User: Here are a nanobody and its target, a T9SS C-terminal target domain-containing protein from a Chlorobiota bacterium.

Target: MKGLLRIEVPEGLVIKDTELLNLEGRQVKRFKKGLTVLKVSDIPASPYVLRINTSEGVFTEKVVVE

Starting nanobody: QVQLQESGGGLVQAGGSLRLSCAASGRTSRIFYIGWFRQAPGKEREFVATVDVGDGSTVYADFVKGRFTLSRDNAKNMVYLQMNSLKPEDTAVYYCGANIIRLGGYSAESYKYWGQGTQVTVSS

The two are predicted to dock like this:
């Protein structure tokens, strides 16, 4: 789905915040605590890094906004 | 937490085959992906293949080109990597990793839990 990134987390894992970073490591958008559906329709189409800060550590993933 | 243990590595001649095993234990119901990565000396850890433990779908790195096959035994929490037509450039330490957040499974950074690795050496 264009404009949305979806995250699924296991029960009991708390999302503290989520950041969308460009490939240079600069934050281009930050999402509130607990969000699992992330609106990126306002973000230029490009590869990015999604950084998810949780109760069990930080998870990162390369994503493409289209 | 989740624990992972690899086995099945060894020395094999070019053109040969090996089957790697990854045993998962602990809080395994939280796992979305189990994947294989490899690391050769002086190189970064490289994605090889991953399986979605829910629906069984698999993704392979392009360099695999049908030579490796991922399979799993959910009852035993085992994932296997069958490696055929091995080449000297496949020489590396192979790691299995587990990802507990469903978003994507290609990047080593998205895998939080790792085994200790198993050495694969392919002689020419």

How does the starting design sit?

Advisor: The predictions find no reliable placement for it. Every structure and outcome here is computed, not measured. Numbering runs sequentially along each chain, with no antibody scheme.

User: The first trial is S110N, in the binder's CDR3. Does it lose predicted affinity?

Advisor: No, it is predicted to gain affinity. The binder now settles into place, with N110 resting on target F59 and hydrogen bonding to target E61 and the T60 backbone. Asparagine's amide reaches farther than serine's hydroxyl, which may help it anchor to this strand. S110N is kept.

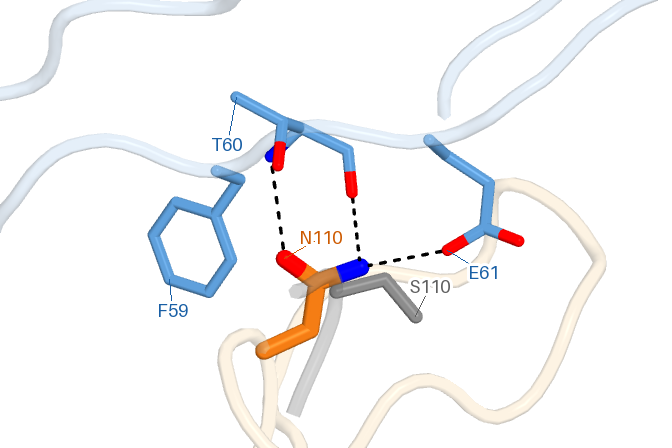
S110N near target F59, T60 and E61, with the old side chain gray, the new one orange and the target blue. In every panel, a dashed line is a polar contact in that particular model; the text follows the consensus of the predictions, so the two can differ.

User: Say we add E109D in CDR3. Gain, loss or no real change in predicted binding?

Advisor: No real change. E109 hydrogen bonds to target T60, while the shorter aspartate makes no lasting contact, so that bond seems dispensable. E109 stays.

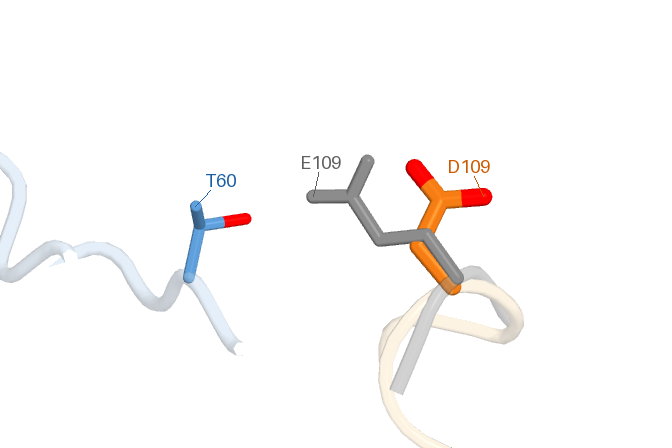
E109D beside target T60.

User: Rank R30K+L103Y+Y113F against the best design so far. Which is expected to bind more strongly?

Advisor: The best design so far, by a wide margin. Its R30, in CDR1, touches target P10, hydrogen bonds to the E11 backbone and forms a salt bridge with E56. In CDR3, L103 lies against target L50, I52 and E61, and Y113 hydrogen bonds to target E56. The variant has no dependable placement. Lost hydrogen bonding or added bulk could be responsible, but the three changes cannot be separated.

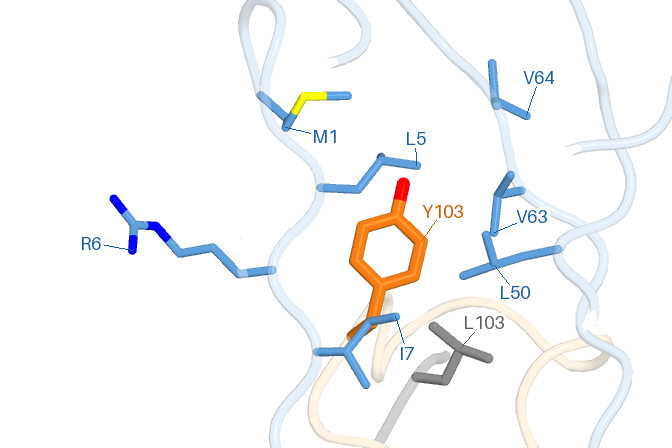
L103Y amid target L5, I7, L50 and V63.

User: How does Y106R, in CDR3, rate in the predictions?

Advisor: Beneficial, most likely. Y106 only grazes target E61, and arginine has no steady partner, so the contacts do not explain the gain. A positive charge may suit this glutamate-rich surface. Y106R is carried forward.

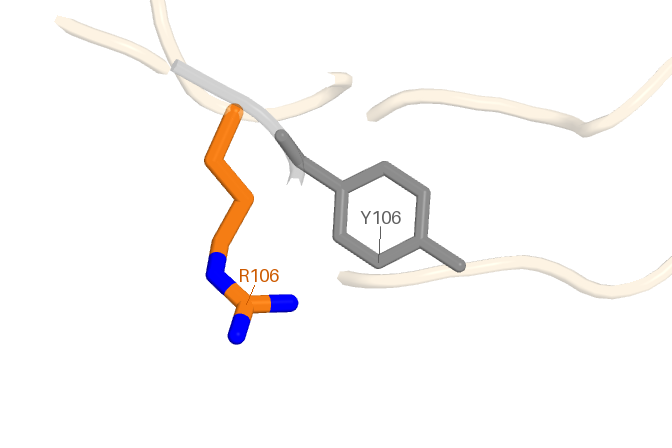
Y106R, with no target residue close enough to be drawn.

User: Does I100L, also in CDR3, lose modelled affinity?

Advisor: No, modelled affinity rises. Isoleucine touches target L13, E56 and F59, whereas leucine touches only E56. Fewer contacts hardly explain a gain, though moving the branch away from the backbone might ease the loop's shape. I100L is kept.

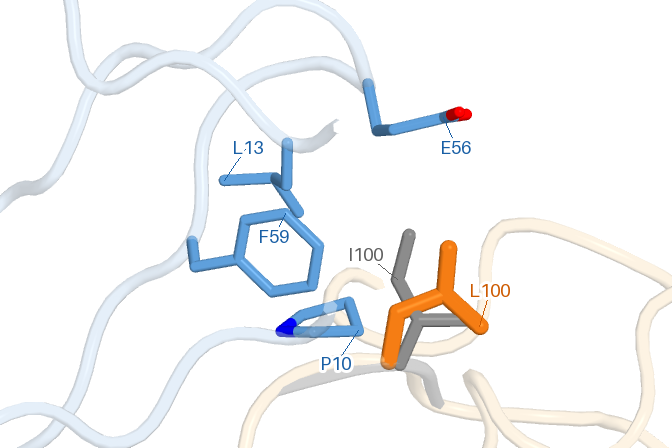
I100L near target P10, L13, E56 and F59.

User: Suppose we introduce N110P. What happens to predicted binding?

Advisor: A large loss. N110 rests on target F59 and hydrogen bonds to the T60 backbone, and with proline the binder has no reliable position. Proline cannot donate a hydrogen bond and restricts the backbone, either of which could matter beside a strand. N110 stays.

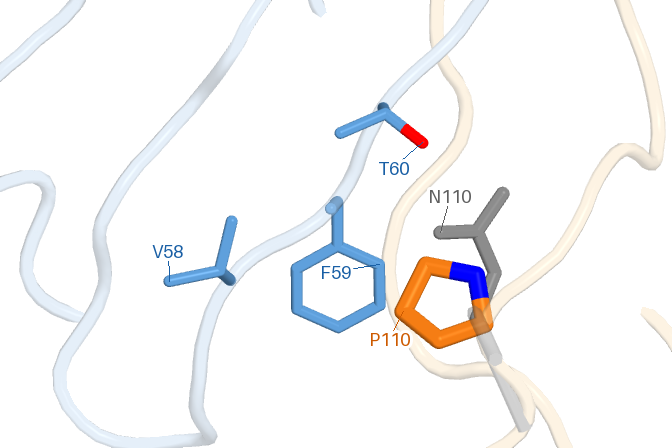
N110P laid onto the earlier design's pose, near target V58, F59 and T60.

User: Which is predicted to bind more strongly, N110L or the best design so far?

Advisor: The best design so far, by a long way. The variant cannot be placed with confidence. Leucine is close to asparagine in size but has no amide for the target T60 backbone, a bond this version of the loop may depend on. The change is dropped.

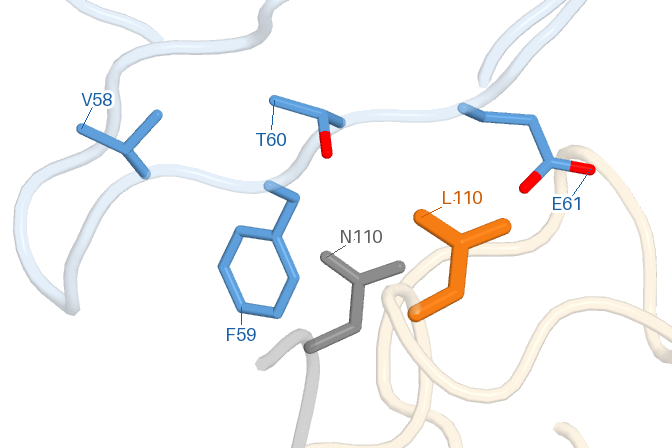
N110L beside target V58, F59, T60 and E61.

User: Rate G104Y, in CDR3, for its predicted effect on binding.

Advisor: Very harmful, most likely. The G104 backbone hydrogen bonds to target E61. Tyrosine gives up that bond and packs against target E61 and V63, while binder N110 picks up a bond to E61. The new contacts apparently do not compensate in this loop, so G104 stays.

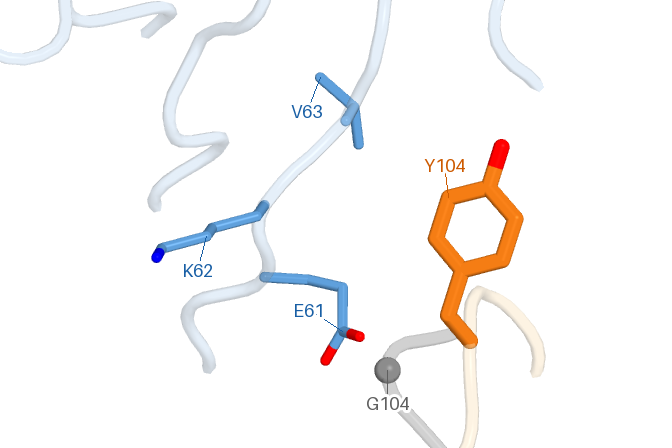
G104Y near target E61, K62 and V63, with the old binder laid onto the new pose.

User: Does L100M+R102Y+Y113N, all in CDR3, lose predicted affinity?

Advisor: Yes, a great deal, and no convincing complex forms. Binder L100 and Y113 both touch target E56, Y113 with a hydrogen bond. R102 lies along target E8, joined by a salt bridge and a bond between backbones. Tyrosine cannot replace that charge, but any of the three changes could contribute. None is kept.

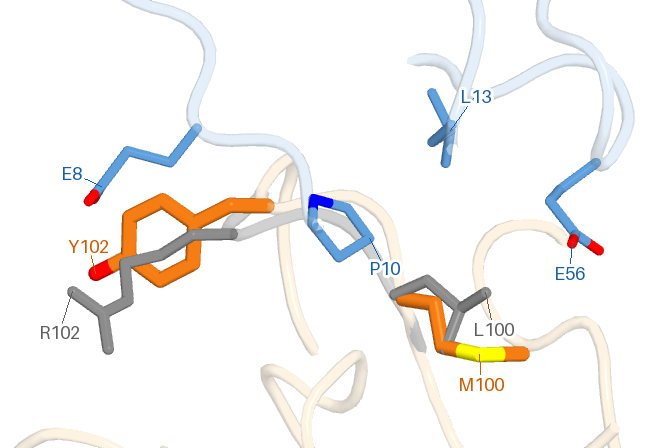
L100M and R102Y laid onto the earlier design's pose, near target E8, P10, L13 and E56.

User: Say we make L100Y. Gain, loss or no real change in the model?

Advisor: A large loss. Leucine's contact with target E56 gives way to an uncertain placement of the whole binder. Since isoleucine and leucine both allow a pose, the aromatic ring is perhaps too bulky. L100 stays.

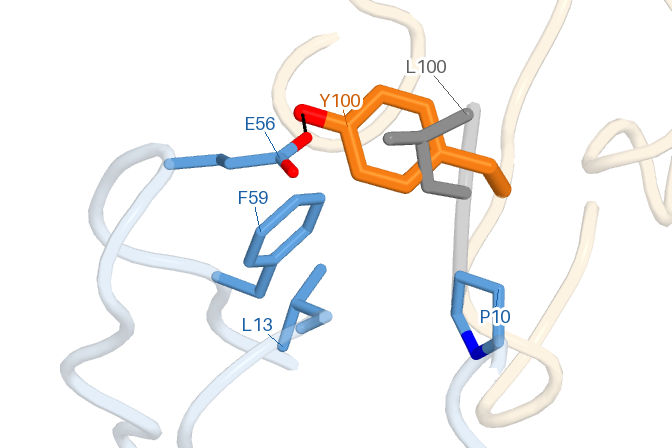
L100Y near target P10, L13, E56 and F59.

User: How does K112T, in CDR3, rank against the best design so far in predicted binding?

Advisor: Far below it. K112 stretches across target G57 and F59 and hydrogen bonds to the V58 backbone. Short, uncharged threonine probably cannot do both jobs, and the binder no longer settles. K112 is retained.

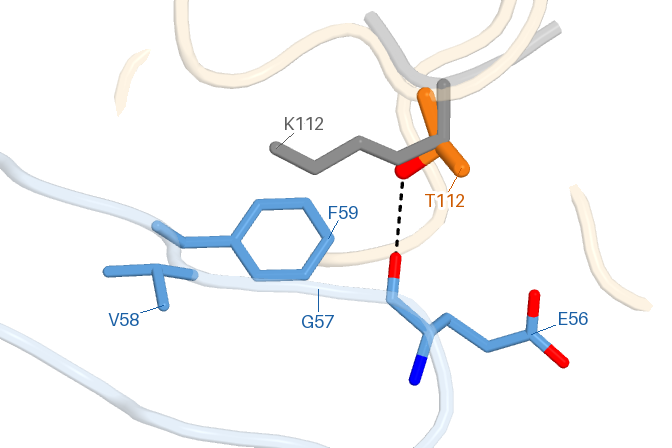
K112T beside target E56, G57, V58 and F59.

User: How do the predictions rate N99S+G104Y+N110L, all in CDR3?

Advisor: Highly beneficial, most likely. N99 only brushes target F59, and serine makes no steady contact. Y104 keeps glycine's backbone bond to target E61 while packing against E61, K62 and V63. L110 leaves target F59 for E61 and pairs its own backbone with that of T60, which needs no side-chain amide.

Their neighbours shift too. Binder L100 moves from target E56 to P10, and L103 from target E61 to V63. The G105 backbone gains a bond to target E61, while E109 loses its earlier bond to T60.

G104Y and N110L each fare badly alone, so the changes seem to cooperate in reseating the loop. The smaller serine may permit that, but N99S is not tested alone. All three are carried forward.

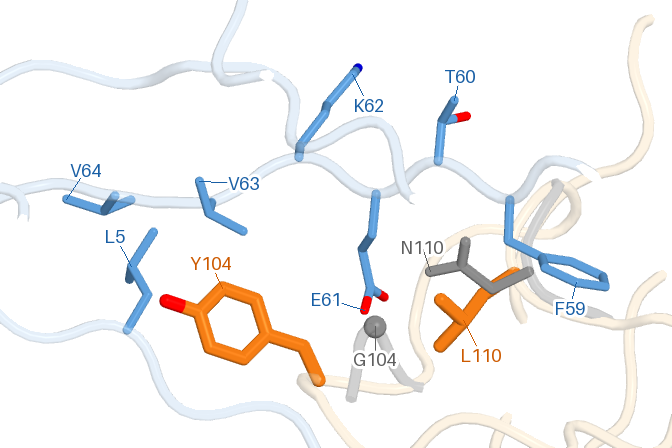
G104Y and N110L along target F59 to V64, with the old binder laid onto the new pose.

User: Does S107I, in CDR3, lose computed affinity?

Advisor: Yes, computed affinity falls sharply. S107 sits against target E61 and bonds to it through its backbone. With isoleucine there is no trustworthy pose, possibly because a branched, nonpolar side chain crowds the loop around that carboxylate. S107 stays.

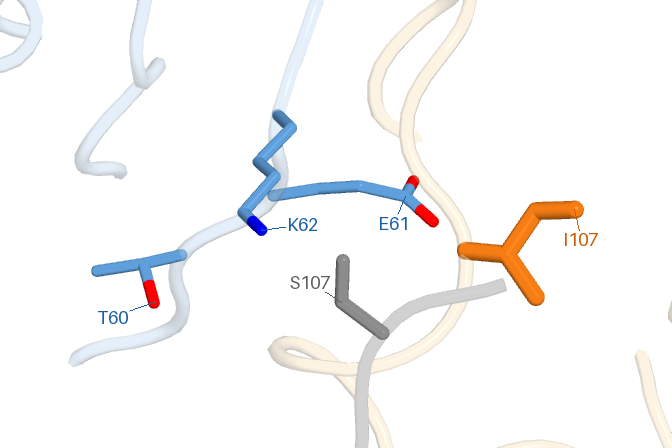
S107I laid onto the earlier design's pose, near target T60, E61 and K62.

User: Suppose we make R30G+L103R+Y104S. Which way does predicted binding go?

Advisor: Steeply down, with no settled placement. Glycine removes the side chain that touches target P10 and pairs with E56. Arginine puts a charge where leucine meets target V63, and serine removes the ring lying over target E61, K62 and V63. Each is a plausible cause, and none is adopted.

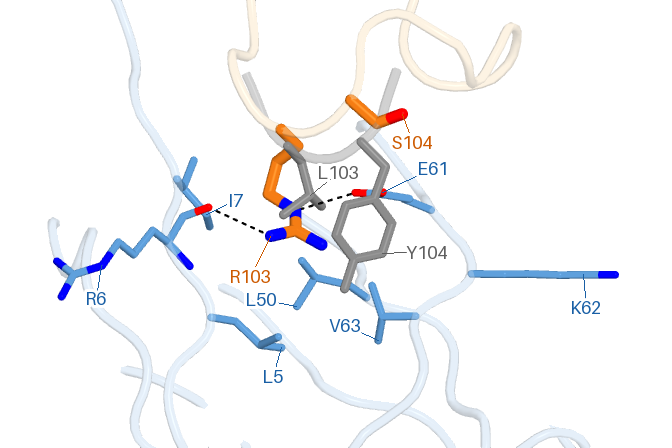
L103R and Y104S near target L5, L50, E61, K62 and V63.

User: Rank L103W against the best design so far. Which do the predictions favor?

Advisor: The best design so far, by far. L103 packs against target V63, and tryptophan leaves the binder without a clear position. It is also hydrophobic, so size or shape is the likelier problem, consistent with the earlier variants carrying tyrosine or arginine here. L103 stays.

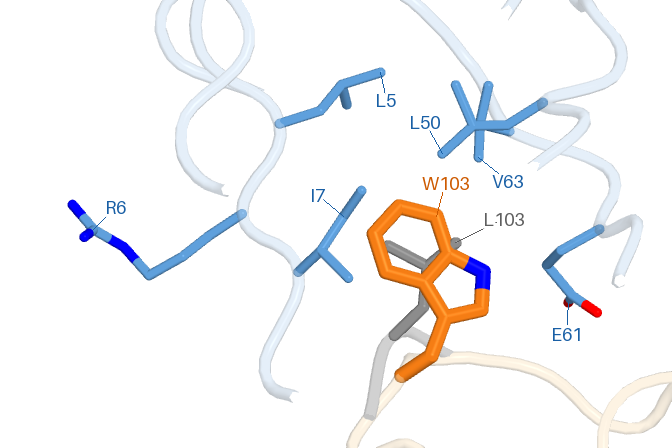
L103W amid target L5, I7, L50, E61 and V63.

User: Rate the expected effect of K112P on binding.

Advisor: Very harmful, most likely. K112 now lies on target F59, forms a salt bridge with E56 and hydrogen bonds to that residue's backbone. The proline variant has no reliable pose. Like threonine, it lacks lysine's reach and charge, suggesting that these matter. K112 stays.

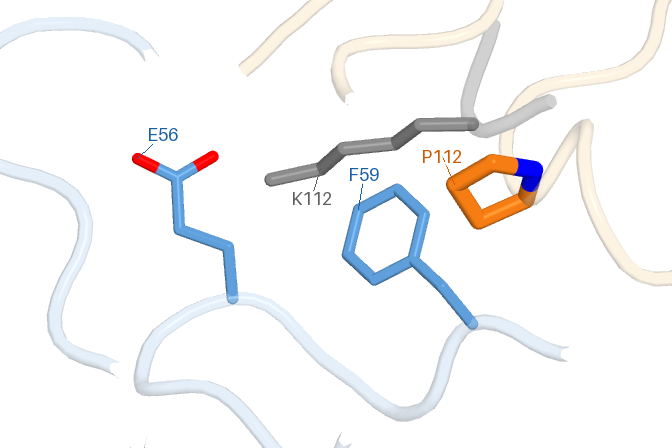
K112P near target E56 and F59.

User: Does Y104D lose predicted affinity?

Advisor: Yes, the predicted loss is large. Aspartate still touches target E61 and keeps the backbone bond, but it loses K62 and V63 and brings a negative charge close to E61. Binder L103 also slips from target V63 to E61. Repulsion and lost packing probably both contribute. Y104 is retained.

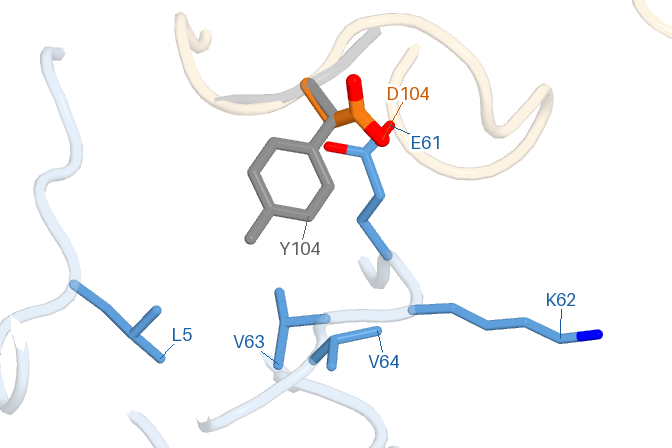
Y104D beside target E61, K62 and V63.

User: Say we introduce L110P. Gain, loss or no real change in predicted binding?

Advisor: A large loss. L110 touches target E61 and pairs backbones with T60, whereas the variant finds no convincing position. Proline's rigid ring and missing backbone NH probably disrupt the pairing, echoing N110P. L110 stays.

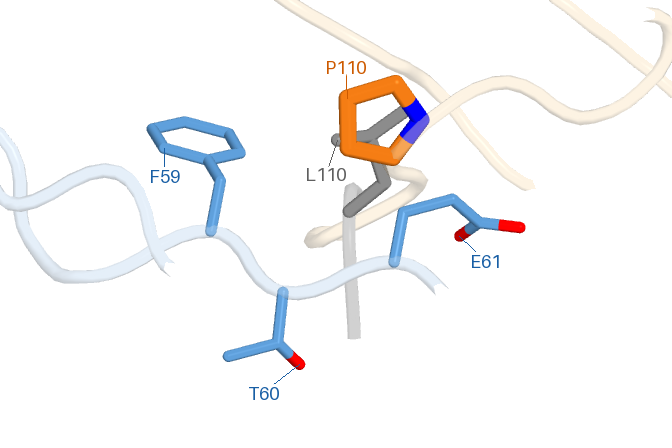
L110P beside target F59, T60 and E61.

User: Which is expected to bind more strongly, R30D+L100Y+R102Y or the best design so far?

Advisor: The best design so far, by a wide margin. The variant cannot be placed reliably. It reverses the charge facing target E56, removes the one facing E8, and puts a ring where leucine meets target P10 and L13. L100Y is damaging alone in an earlier design, but the blame here cannot be divided. None is kept.

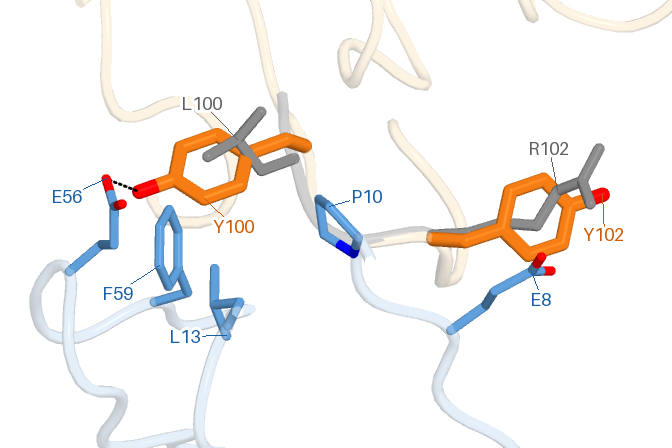
L100Y and R102Y near target E8, P10, L13, E56 and F59.

User: Which design is best overall?

Advisor: The one from trial 12, which differs from the start by N99S+I100L+G104Y+Y106R+S110L. It has a confident modelled interface and is predicted to bind far better than the starting design.

Final nanobody: QVQLQESGGGLVQAGGSLRLSCAASGRTSRIFYIGWFRQAPGKEREFVATVDVGDGSTVYADFVKGRFTLSRDNAKNMVYLQMNSLKPEDTAVYYCGASLIRLYGRSAELYKYWGQGTQVTVSS

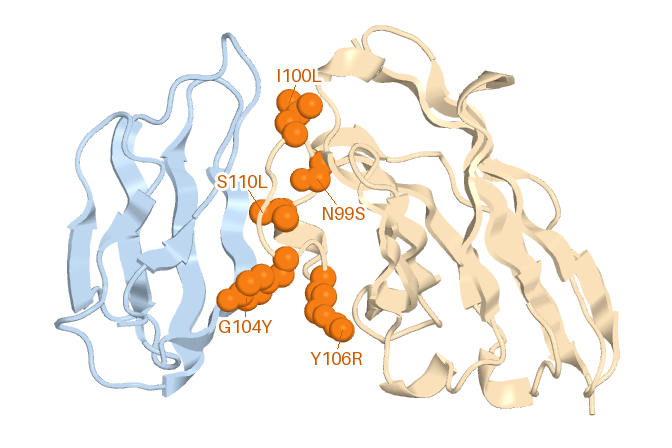
The final complex, with the target pale blue, the binder pale orange and side chains that differ from the start as orange spheres.

User: What does this target want from a binder?

Advisor: The predictions favor a CDR3 whose backbone grips the target strand at T60 and E61. Binder E109 and L110 pair with the T60 backbone, while the backbones of Y104, G105, R106 and S107 hydrogen bond to E61.

They favor long, positive side chains facing the target's acidic loops: binder R30 and K112 at E56, and R102 at E8. Of these, only K112 is tested alone.

Moderately sized aliphatic residues suit the hydrophobic patches, with binder L100 on target P10 and L13, I101 on I52 and F59, and L103 on V63. Binder F32 covers target E8 to P10. Y104 covers target E61 to V63, but it and L110 are favored only in combination, alongside S99.

The predictions argue against proline at binder position 110, large rings at 100 or 103, a bulky branched residue at 107, a negative charge at 104, and short, uncharged replacements for K112.